# Varying a nanobody against kinesin light chain

A tryptophan on a helix, with acidic, basic and aliphatic neighbours, was the most distinctive residue of this site on kinesin light chain from leotiomyceta. The binder was a 118-residue nanobody. None of its variants was made or assayed, so all structures and outcomes here are computed predictions.

Target sequence: MANLASTYRDQGQWKDAEELEVQVMETRKRVLGAEHPSTLTSMANLASTLWDQGRWKEAEELEAKEFEICSKVLGPEHPSTLISMNNVAFSWKRQGRDQDALALMEDCLWLQSRILGQDHPGTMSSLSALNKWRMGNL

Starting nanobody: EVQLVESGGGLVQPGGSLTLSCAASGFTSSNPIMAWYRQAPGKKRELVAGVLRLDILEYMDSVKGRFTISRDNAKNSVYLQMNSLRAEDTAVYYCAALEPGLIEFEYWGQGTLVTVSS

Co-folded model of the target and the binder:
Amino acid sequence: MANLASTYRDQGQWKDAEELEVQVMETRKRVLGAEHPSTLTSMANLASTLWDQGRWKEAEELEAKEFEICSKVLGPEHPSTLISMNNVAFSWKRQGRDQDALALMEDCLWLQSRILGQDHPGTMSSLSALNKWRMGNL
Amino acid sequence: EVQLVESGGGLVQPGGSLTLSCAASGFTSSNPIMAWYRQAPGKKRELVAGVLRLDILEYMDSVKGRFTISRDNAKNSVYLQMNSLRAEDTAVYYCAALEPGLIEFEYWGQGTLVTVSS
């Protein structure tokens, strides 16, 4: 089902992809639990499909929920939480929530620098994004 | 110019409580990342607690459940509530602040001494 949903996304069939991704997410939630890593991955996949349909608010709500769960279960320093935080920041930036996106990405960068190190690819990516966003706002 | 002024240090018995305060001024942005560090005699300075721009909170493991960091954005002030104090908490406590876009704390207060002794 996940591979078929990915195929639908590649073909621009967003409604078909969404239907499969909802089914996968709800099945994983029921079988594995709402806080299971596979369930959280399914939430991220569905959020991407909603985003591609232009449903920015629904996508952000799902990403924010996934981030909340990661933060609660794994803590703010866990690498999965940092990935989720980065994703939410990018989503806010695309929606024009520039100040919220900057603040969250700055928090993400500070945590990544402390936990993963300044030379880690994720840290460097977040720094690059921040630099581009700040230059665009000048 | 950025200024950080700590207060609230003192002598306290084991199991006691103290509240440290840090007043920040001169920042160009709202909600800078702010933190408390401490340095005991002969030891390296270590992060105690931090409050990030969106109020994400960080604590070192040894203070979790005993210390609480909080921020009053209207006053640009950060507080450290220290409960259940132990002799090992004896140190000079420093307030630190980071302007947006930087990774290393640039601004530091002069420090306030906390002594936990019977």
């Amino acid at each position: 089902m996940a591979n078929l949903a990915s195929t639908y996304r590649d073909q621009g069939q967003w409604k078909d992809a969404e239907e499969l991704e909802v089914q996968v997410m709800e099945t994983r939630k029921r079988v594995l639990g709402a806080e299971h890593p596979s369930t959280l991955t399914s939430m991220a996949n569905l959020a991407s499909t909603l985003w591609d349909q232009g449903r920015w608010k629904e996508a952000e709500e799902l990403e924010a929920k996934e981030f909340e769960i990661c933060s609660k279960v794994l803590g703010p320093e866990h690498p999965s939480t940092l990935i989720s935080m980065n994703n939410v920041a990018f989503s806010w930036k695309r929606q024009g929530r520039d100040q919220d996106a900057l603040a969250l990405m700055e928090d993400c960068l500070w945590l990544q620098s402390r936990i993963l190190g300044q030379d880690h690819p994720g840290t460097m990516s977040s720094l690059s994004a921040l630099n581009k966003w700040r230059m665009g706002n000048l | 110019e950025v200024q950080l002024v700590e207060s609230g240090g003192g002598l306290v018995q084991p199991g006691g409580s103290l509240t440290l305060s840090c007043a920040a001024s001169g920042f160009t942005s709202s909600n800078p990342i702010m933190a408390w560090y401490r340095q005991a005699p002969g030891k390296k300075r270590e992060l105690v607690a931090g409050v990030l721009r969106l109020d994400i909170l960080e604590y070192m493991d040894s203070v979790k459940g005993r210390f609480t960091i909080s921020r009053d954005n209207a006053k640009n002030s950060v507080y450290l509530q220290m409960n259940s104090l132990r002799a090992e908490d004896t140190a000079v406590y420093y307030c630190a602040a980071l302007e947006p876009g930087l990774i290393e704390f640039e601004y530091w207060g002069q420090g306030t001494l906390v002594t936990v002794s019977s």

Numbering runs sequentially along each chain, not by an antibody scheme. At the start, that tryptophan, target W110, lay against binder I33 from CDR1, L52 from CDR2, and L98 and F105 from CDR3. Nearby, target D107 formed hydrogen bonds with the CDR2 backbone. Every mutation was in the binder, and each mutant was compared with its parent, the best design up to that point.

## 1. E58->T

In CDR2, E58 formed a salt bridge with target R114 but also pressed against the like-charged target E77. The mutant came out ahead in the prediction and became the parent.

T58 hydrogen-bonded to both E77 and R114 and touched target W110. A neutral hydroxyl can donate and accept hydrogen bonds, which probably suited this patch of mixed charge while removing the repulsion.

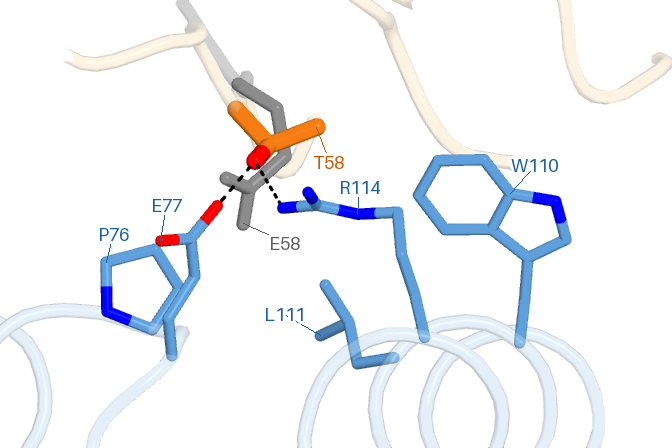
E58->T near target E77, W110 and R114, with the old side chain gray, the new one orange and target residues blue. In every panel, a dashed line is a polar contact in that particular model; a bond that most other predictions lack is treated as absent in the text.

## 2. L52->F/L54->Y

Both leucines belonged to CDR2: L52 rested on target D107, W110 and L111, while L54 met target A103 and L104 and hydrogen-bonded through its backbone to D107. This mutant ranked far worse than the parent.

It could not be placed reliably on the target. The aromatic rings may have been too bulky, but their separate effects were unknown.

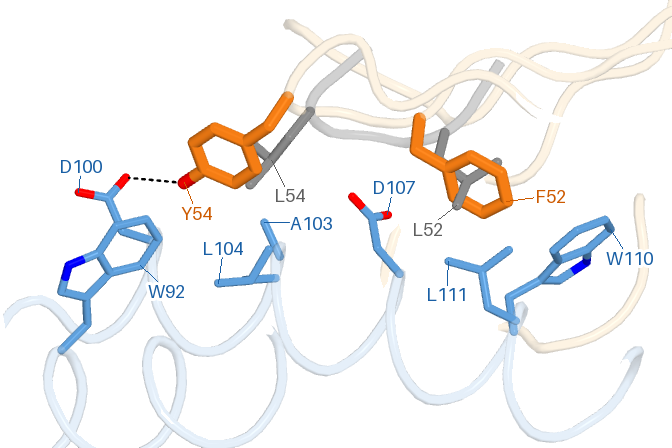
L52->F/L54->Y with target A103, L104, D107, W110 and L111.

## 3. L52->G

This mutation removed the side chain that lay across target D107, W110 and L111. Predicted binding was reduced.

G52 only grazed D107 and W110, and a new contact between binder T58 and target E77 did not compensate. Lost hydrophobic packing was the likely cost.

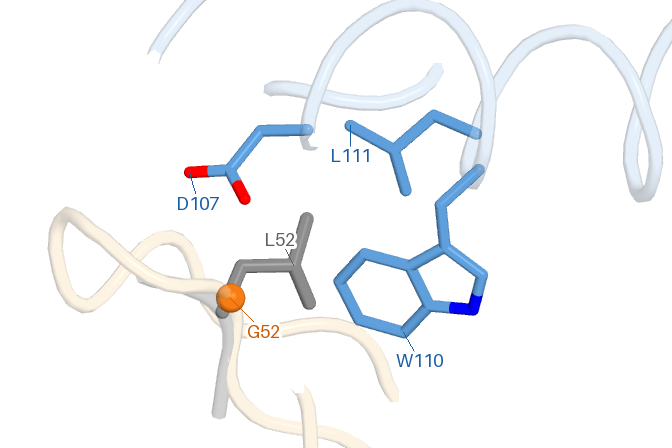
L52->G beside target D107, W110 and L111.

## 4. L54->I

L54, which sat against target A103 and L104, was exchanged for its isomer. The mutant scored below the parent.

I54 kept those contacts and the backbone hydrogen bond to target D107, although binder I56 lost touch with D107. Isoleucine branches closer to the backbone than leucine does, and may have fitted the loop less comfortably.

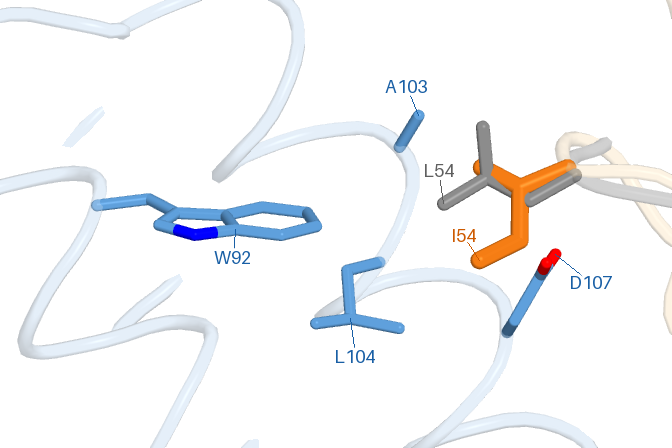
L54->I among target W92, A103, L104 and D107.

## 5. L102->E

L102 in CDR3 had no lasting contact with the target. With glutamate there, predicted binding was essentially unchanged, and the parent was retained.

E102 found no steady partner either, which probably explained why so different a side chain mattered so little.

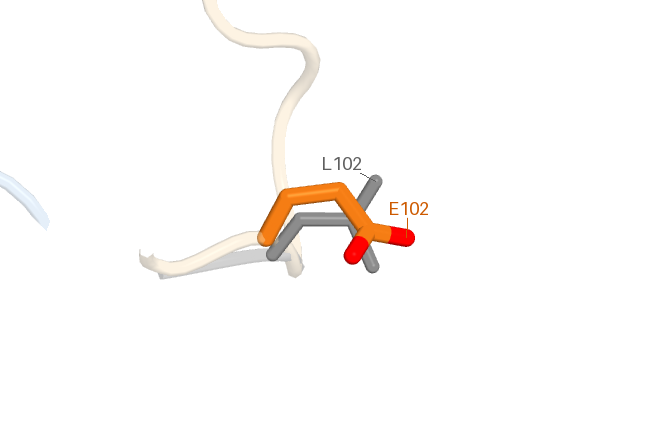
L102->E, with no target residue near enough to be drawn.

## 6. F105->M

The ring of F105 in CDR3 leaned on target W110. The methionine mutant was predicted to bind better, so the parent now carried E58->T/F105->M.

M105 touched the same tryptophan, and the contacts alone did not explain the gain. A flexible, sulfur-containing chain may have settled against the indole more easily than a rigid ring.

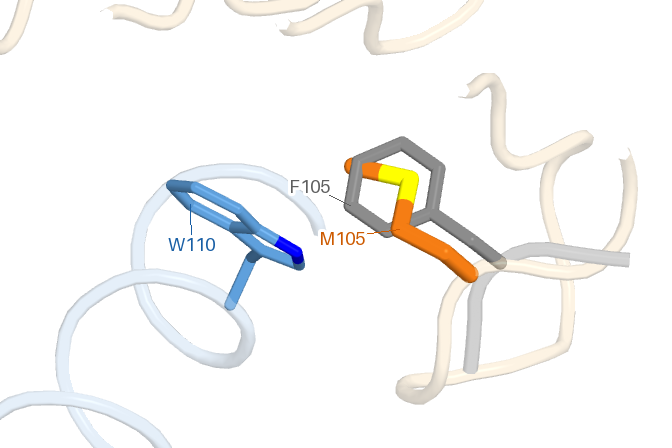
F105->M next to target W110.

## 7. I33->L/G101->Q

I33 in CDR1 contacted target W110, while G101 in CDR3 just brushed target E106 and R134. Together the mutations came out behind in the prediction.

L33 still met W110, and Q101 now lay against R134. No lost packing accounted for the result, and neither mutation could be singled out.

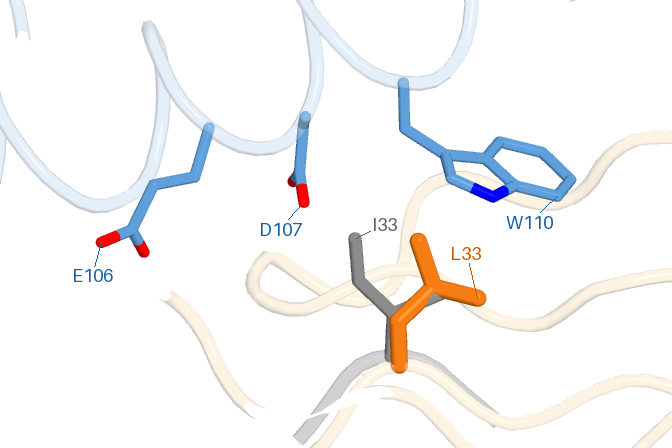
I33->L with target E106, D107 and W110.

## 8. L54->I

This mutation returned in the parent containing M105, where L54 still touched target A103 and L104. Again it ranked worse.

I54 preserved the packing and the backbone bond to target D107, this time with no loss elsewhere. The repeat pointed toward a subtle preference for leucine's shape, and away from the earlier change at binder I56 as the cause.

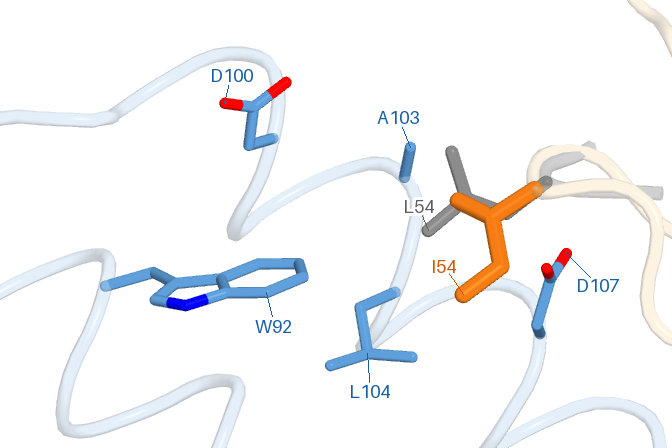
L54->I near target W92, D100, A103, L104 and D107.

## 9. R53->G/Y59->W

R53 in CDR2 lay along target A103, E106 and D107, with a salt bridge to E106 and a backbone hydrogen bond to D107. Binder Y59 scarcely reached target E77. The double mutant scored far below the parent.

No dependable binding arrangement emerged. Glycine would remove the salt bridge and could loosen the loop, although the larger ring at position 59 might also have contributed.

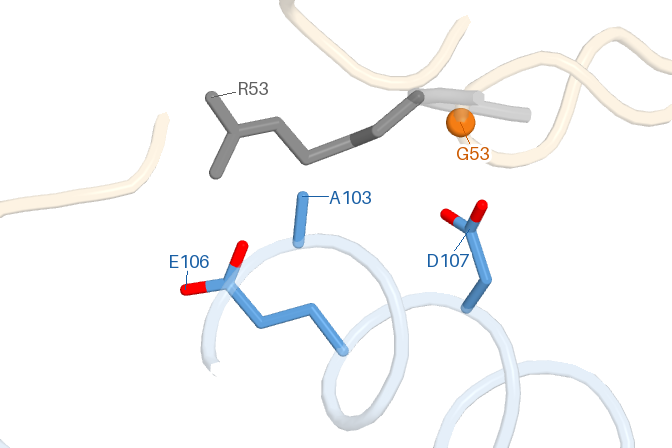
R53->G, laid onto the parent's pose, with target A103, E106 and D107.

## 10. R53->K

Lysine replaced the arginine that paired with target E106 and touched target A103 and D107. The mutant was predicted to bind worse.

K53 retained the salt bridge, the backbone bond and the A103 contact, but no longer packed against D107. Elsewhere, binder L98 gained contact with target W110, and binder E104 hydrogen-bonded to target Q118. In this parent, lysine perhaps covered the acidic surface less fully than arginine.

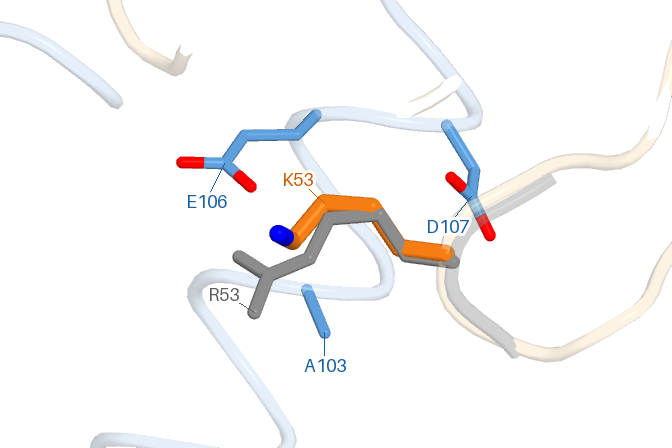
R53->K beside target A103, E106 and D107.

## 11. I103->L

In the parent, I103 of CDR3 rested against target L109. The leucine mutant ranked about level and was not carried forward.

L103 made the same contact, suggesting that this position cared little where its aliphatic side chain branched.

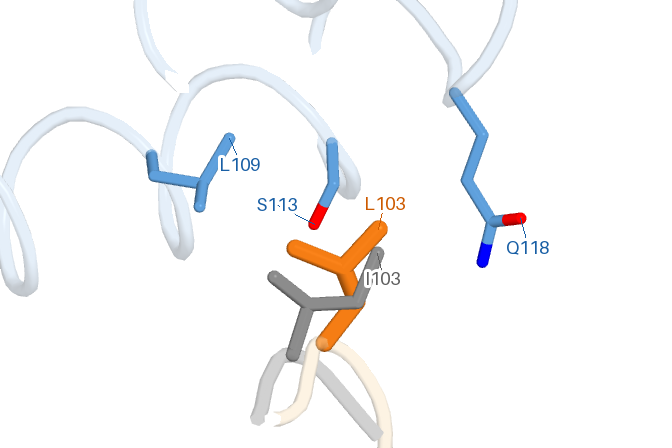
I103->L with target L109, S113 and Q118.

## 12. L52->G

The leucine spanning target D107, W110 and L111 was removed again, now with M105 present. Predicted binding was sharply reduced.

G52 hardly reached D107 and W110. Binder L47, in the framework, also lost its packing against W110, as did binder R53 against D107, while binder T58 gained contact with target E77. The leucine apparently helped seat other binder residues as well as supplying its own surface.

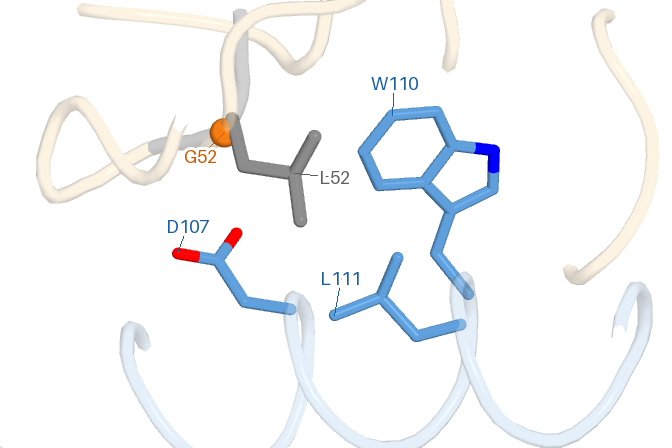
L52->G facing target D107, W110 and L111.

## 13. L52->G/L54->M

Here the loss of L52, with its contacts to target D107, W110 and L111, was combined with a change to L54, the neighbour of target A103 and L104. The mutant ranked worse than the parent.

G52 only skimmed D107, and binder R53 lost its packing there. M54 kept the leucine's contacts and reached target W92, while binder T58 and L98 picked up target E77 and W110, respectively. The setback was smaller than for L52->G alone in this parent, so methionine may have offered partial compensation.

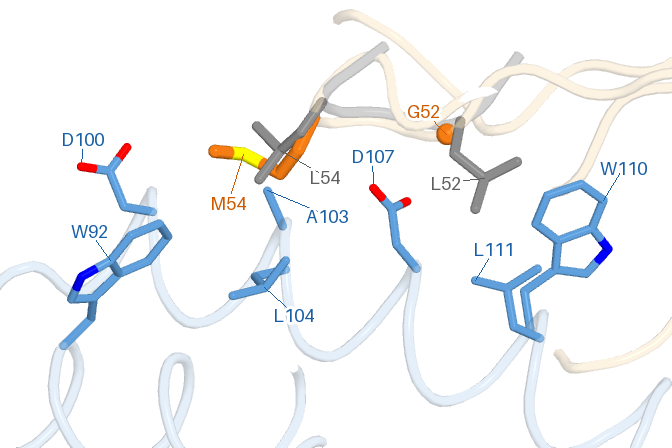
L52->G/L54->M among target W92, A103, L104, D107, W110 and L111.

## 14. R53->S

Short, neutral serine replaced the arginine that stretched over target A103, E106 and D107. This mutant came out far behind in the prediction.

S53 kept the backbone bond to D107 and added another hydrogen bond to it, while binder T58 gained contacts with target E77 and L111. The E106 salt bridge and the arginine's packing were gone, however, and were probably worth more than those additions.

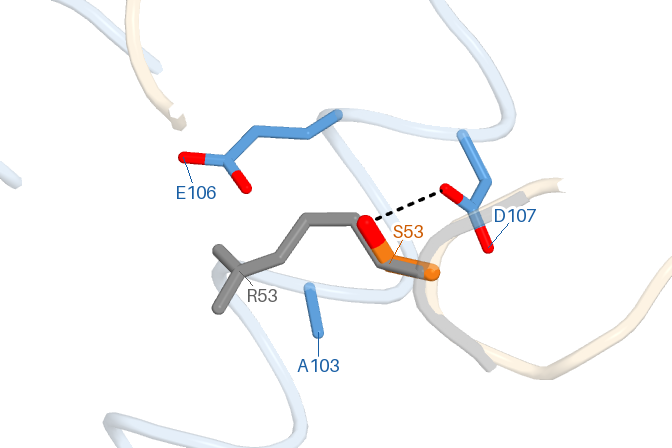
R53->S near target A103, E106 and D107.

## 15. R53->K/L102->G

R53, the salt-bridge partner of target E106, was changed along with L102, which had no consistent target contact. Predicted binding was improved, and both mutations passed into the parent.

K53 reproduced the arginine's contacts, including packing against target D107. G102 lightly touched target L109 and W110, and binder G101 gained a backbone hydrogen bond to target R134. Glycine may have let CDR3 bend toward the target. Since R53->K alone had ranked worse in the same parent, the gain seemed to require L102->G, either by itself or in cooperation with lysine.

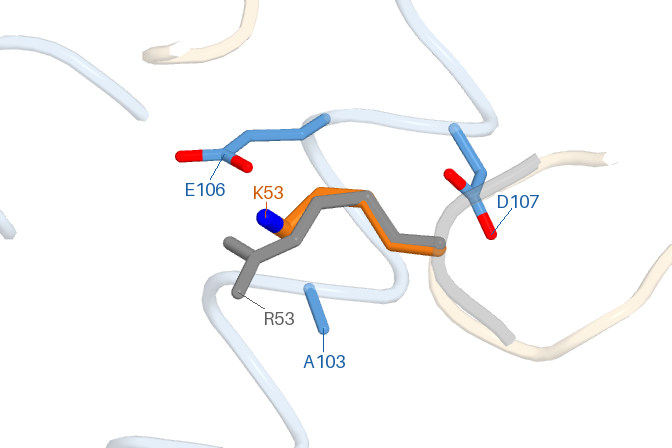
R53->K with target A103, E106 and D107.

## 16. L52->I/G102->E

L52 still lay on target D107, W110 and L111, and G102 sat at the fringe of target L109 and W110. The mutant ranked far worse.

Its position on the target was too uncertain to assign contacts. Altered branching at 52 could have spoiled the fit, and glutamate could have restricted the CDR3 backbone, but the two effects could not be separated.

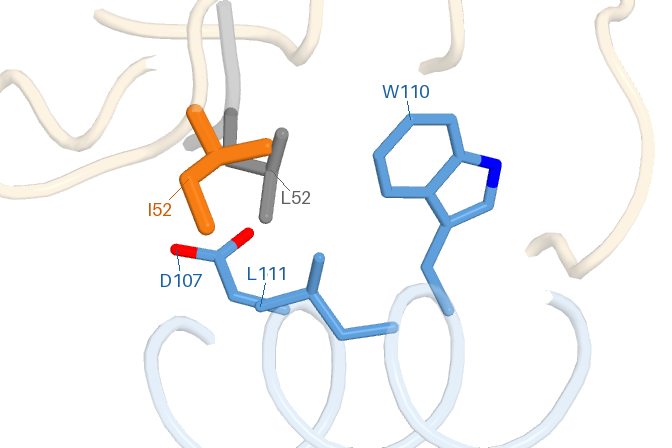
L52->I beside target D107, W110 and L111.

## 17. T58->H

T58 hydrogen-bonded to target E77 and R114 and nestled against E77 and target W110. With histidine in its place, the design scored below the parent.

H58 kept the E77 and W110 interactions but lost the bond to R114. New contacts from binder I56 to target L111 and binder P100 to target R134 did not make up the difference. The small hydroxyl seemed better placed to bridge the opposite charges.

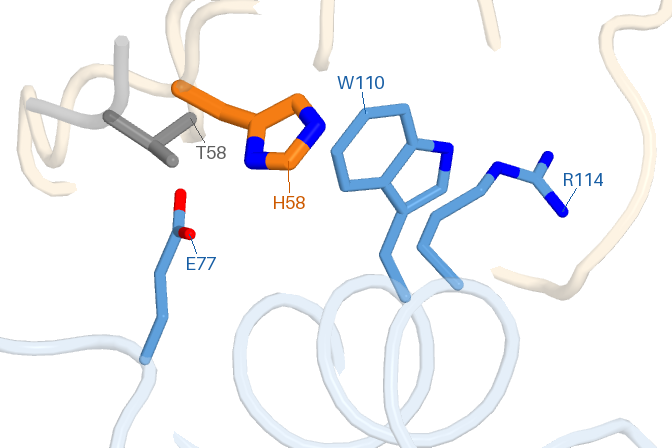
T58->H with target E77, W110 and R114.

## The best design and what the target favored

Mutant 15, carrying R53->K/E58->T/L102->G/F105->M, was the best overall. It ranked far better than the start, and its interface was predicted with moderate confidence.

Final nanobody: EVQLVESGGGLVQPGGSLTLSCAASGFTSSNPIMAWYRQAPGKKRELVAGVLKLDILTYMDSVKGRFTISRDNAKNSVYLQMNSLRAEDTAVYYCAALEPGGIEMEYWGQGTLVTVSS

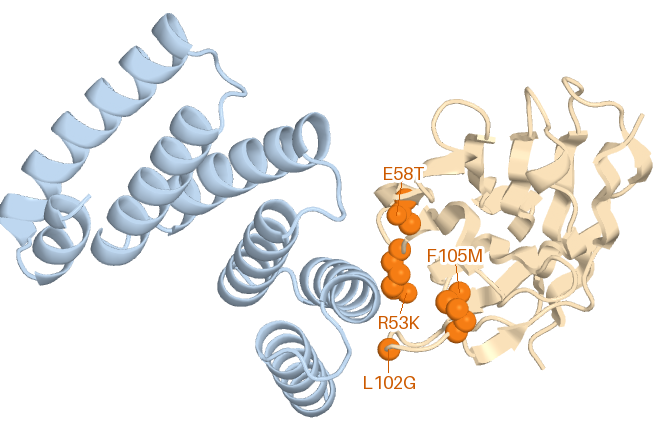
The final complex, with the target pale blue, the binder pale orange and side chains that differ from the start as orange spheres.

The predictions favored nonpolar packing around target W110, supplied by binder I33, L47, L52, T58 and M105, with methionine preferred to phenylalanine at 105. In CDR2, they favored leucine at 52 and 54, backbone hydrogen bonds to target D107, and a long positive side chain at 53 for target E106. Lysine came out ahead there only alongside glycine at 102, a pairing that let the CDR3 backbone bond to target R134. Binder position 58 did best with small, neutral threonine between target E77 and R114, while 103 accepted isoleucine or leucine.

The predictions argued against glycine at binder position 52, isoleucine at 54, a short neutral residue at 53, aromatic rings at 52 and 54 together, and glutamate or histidine at 58.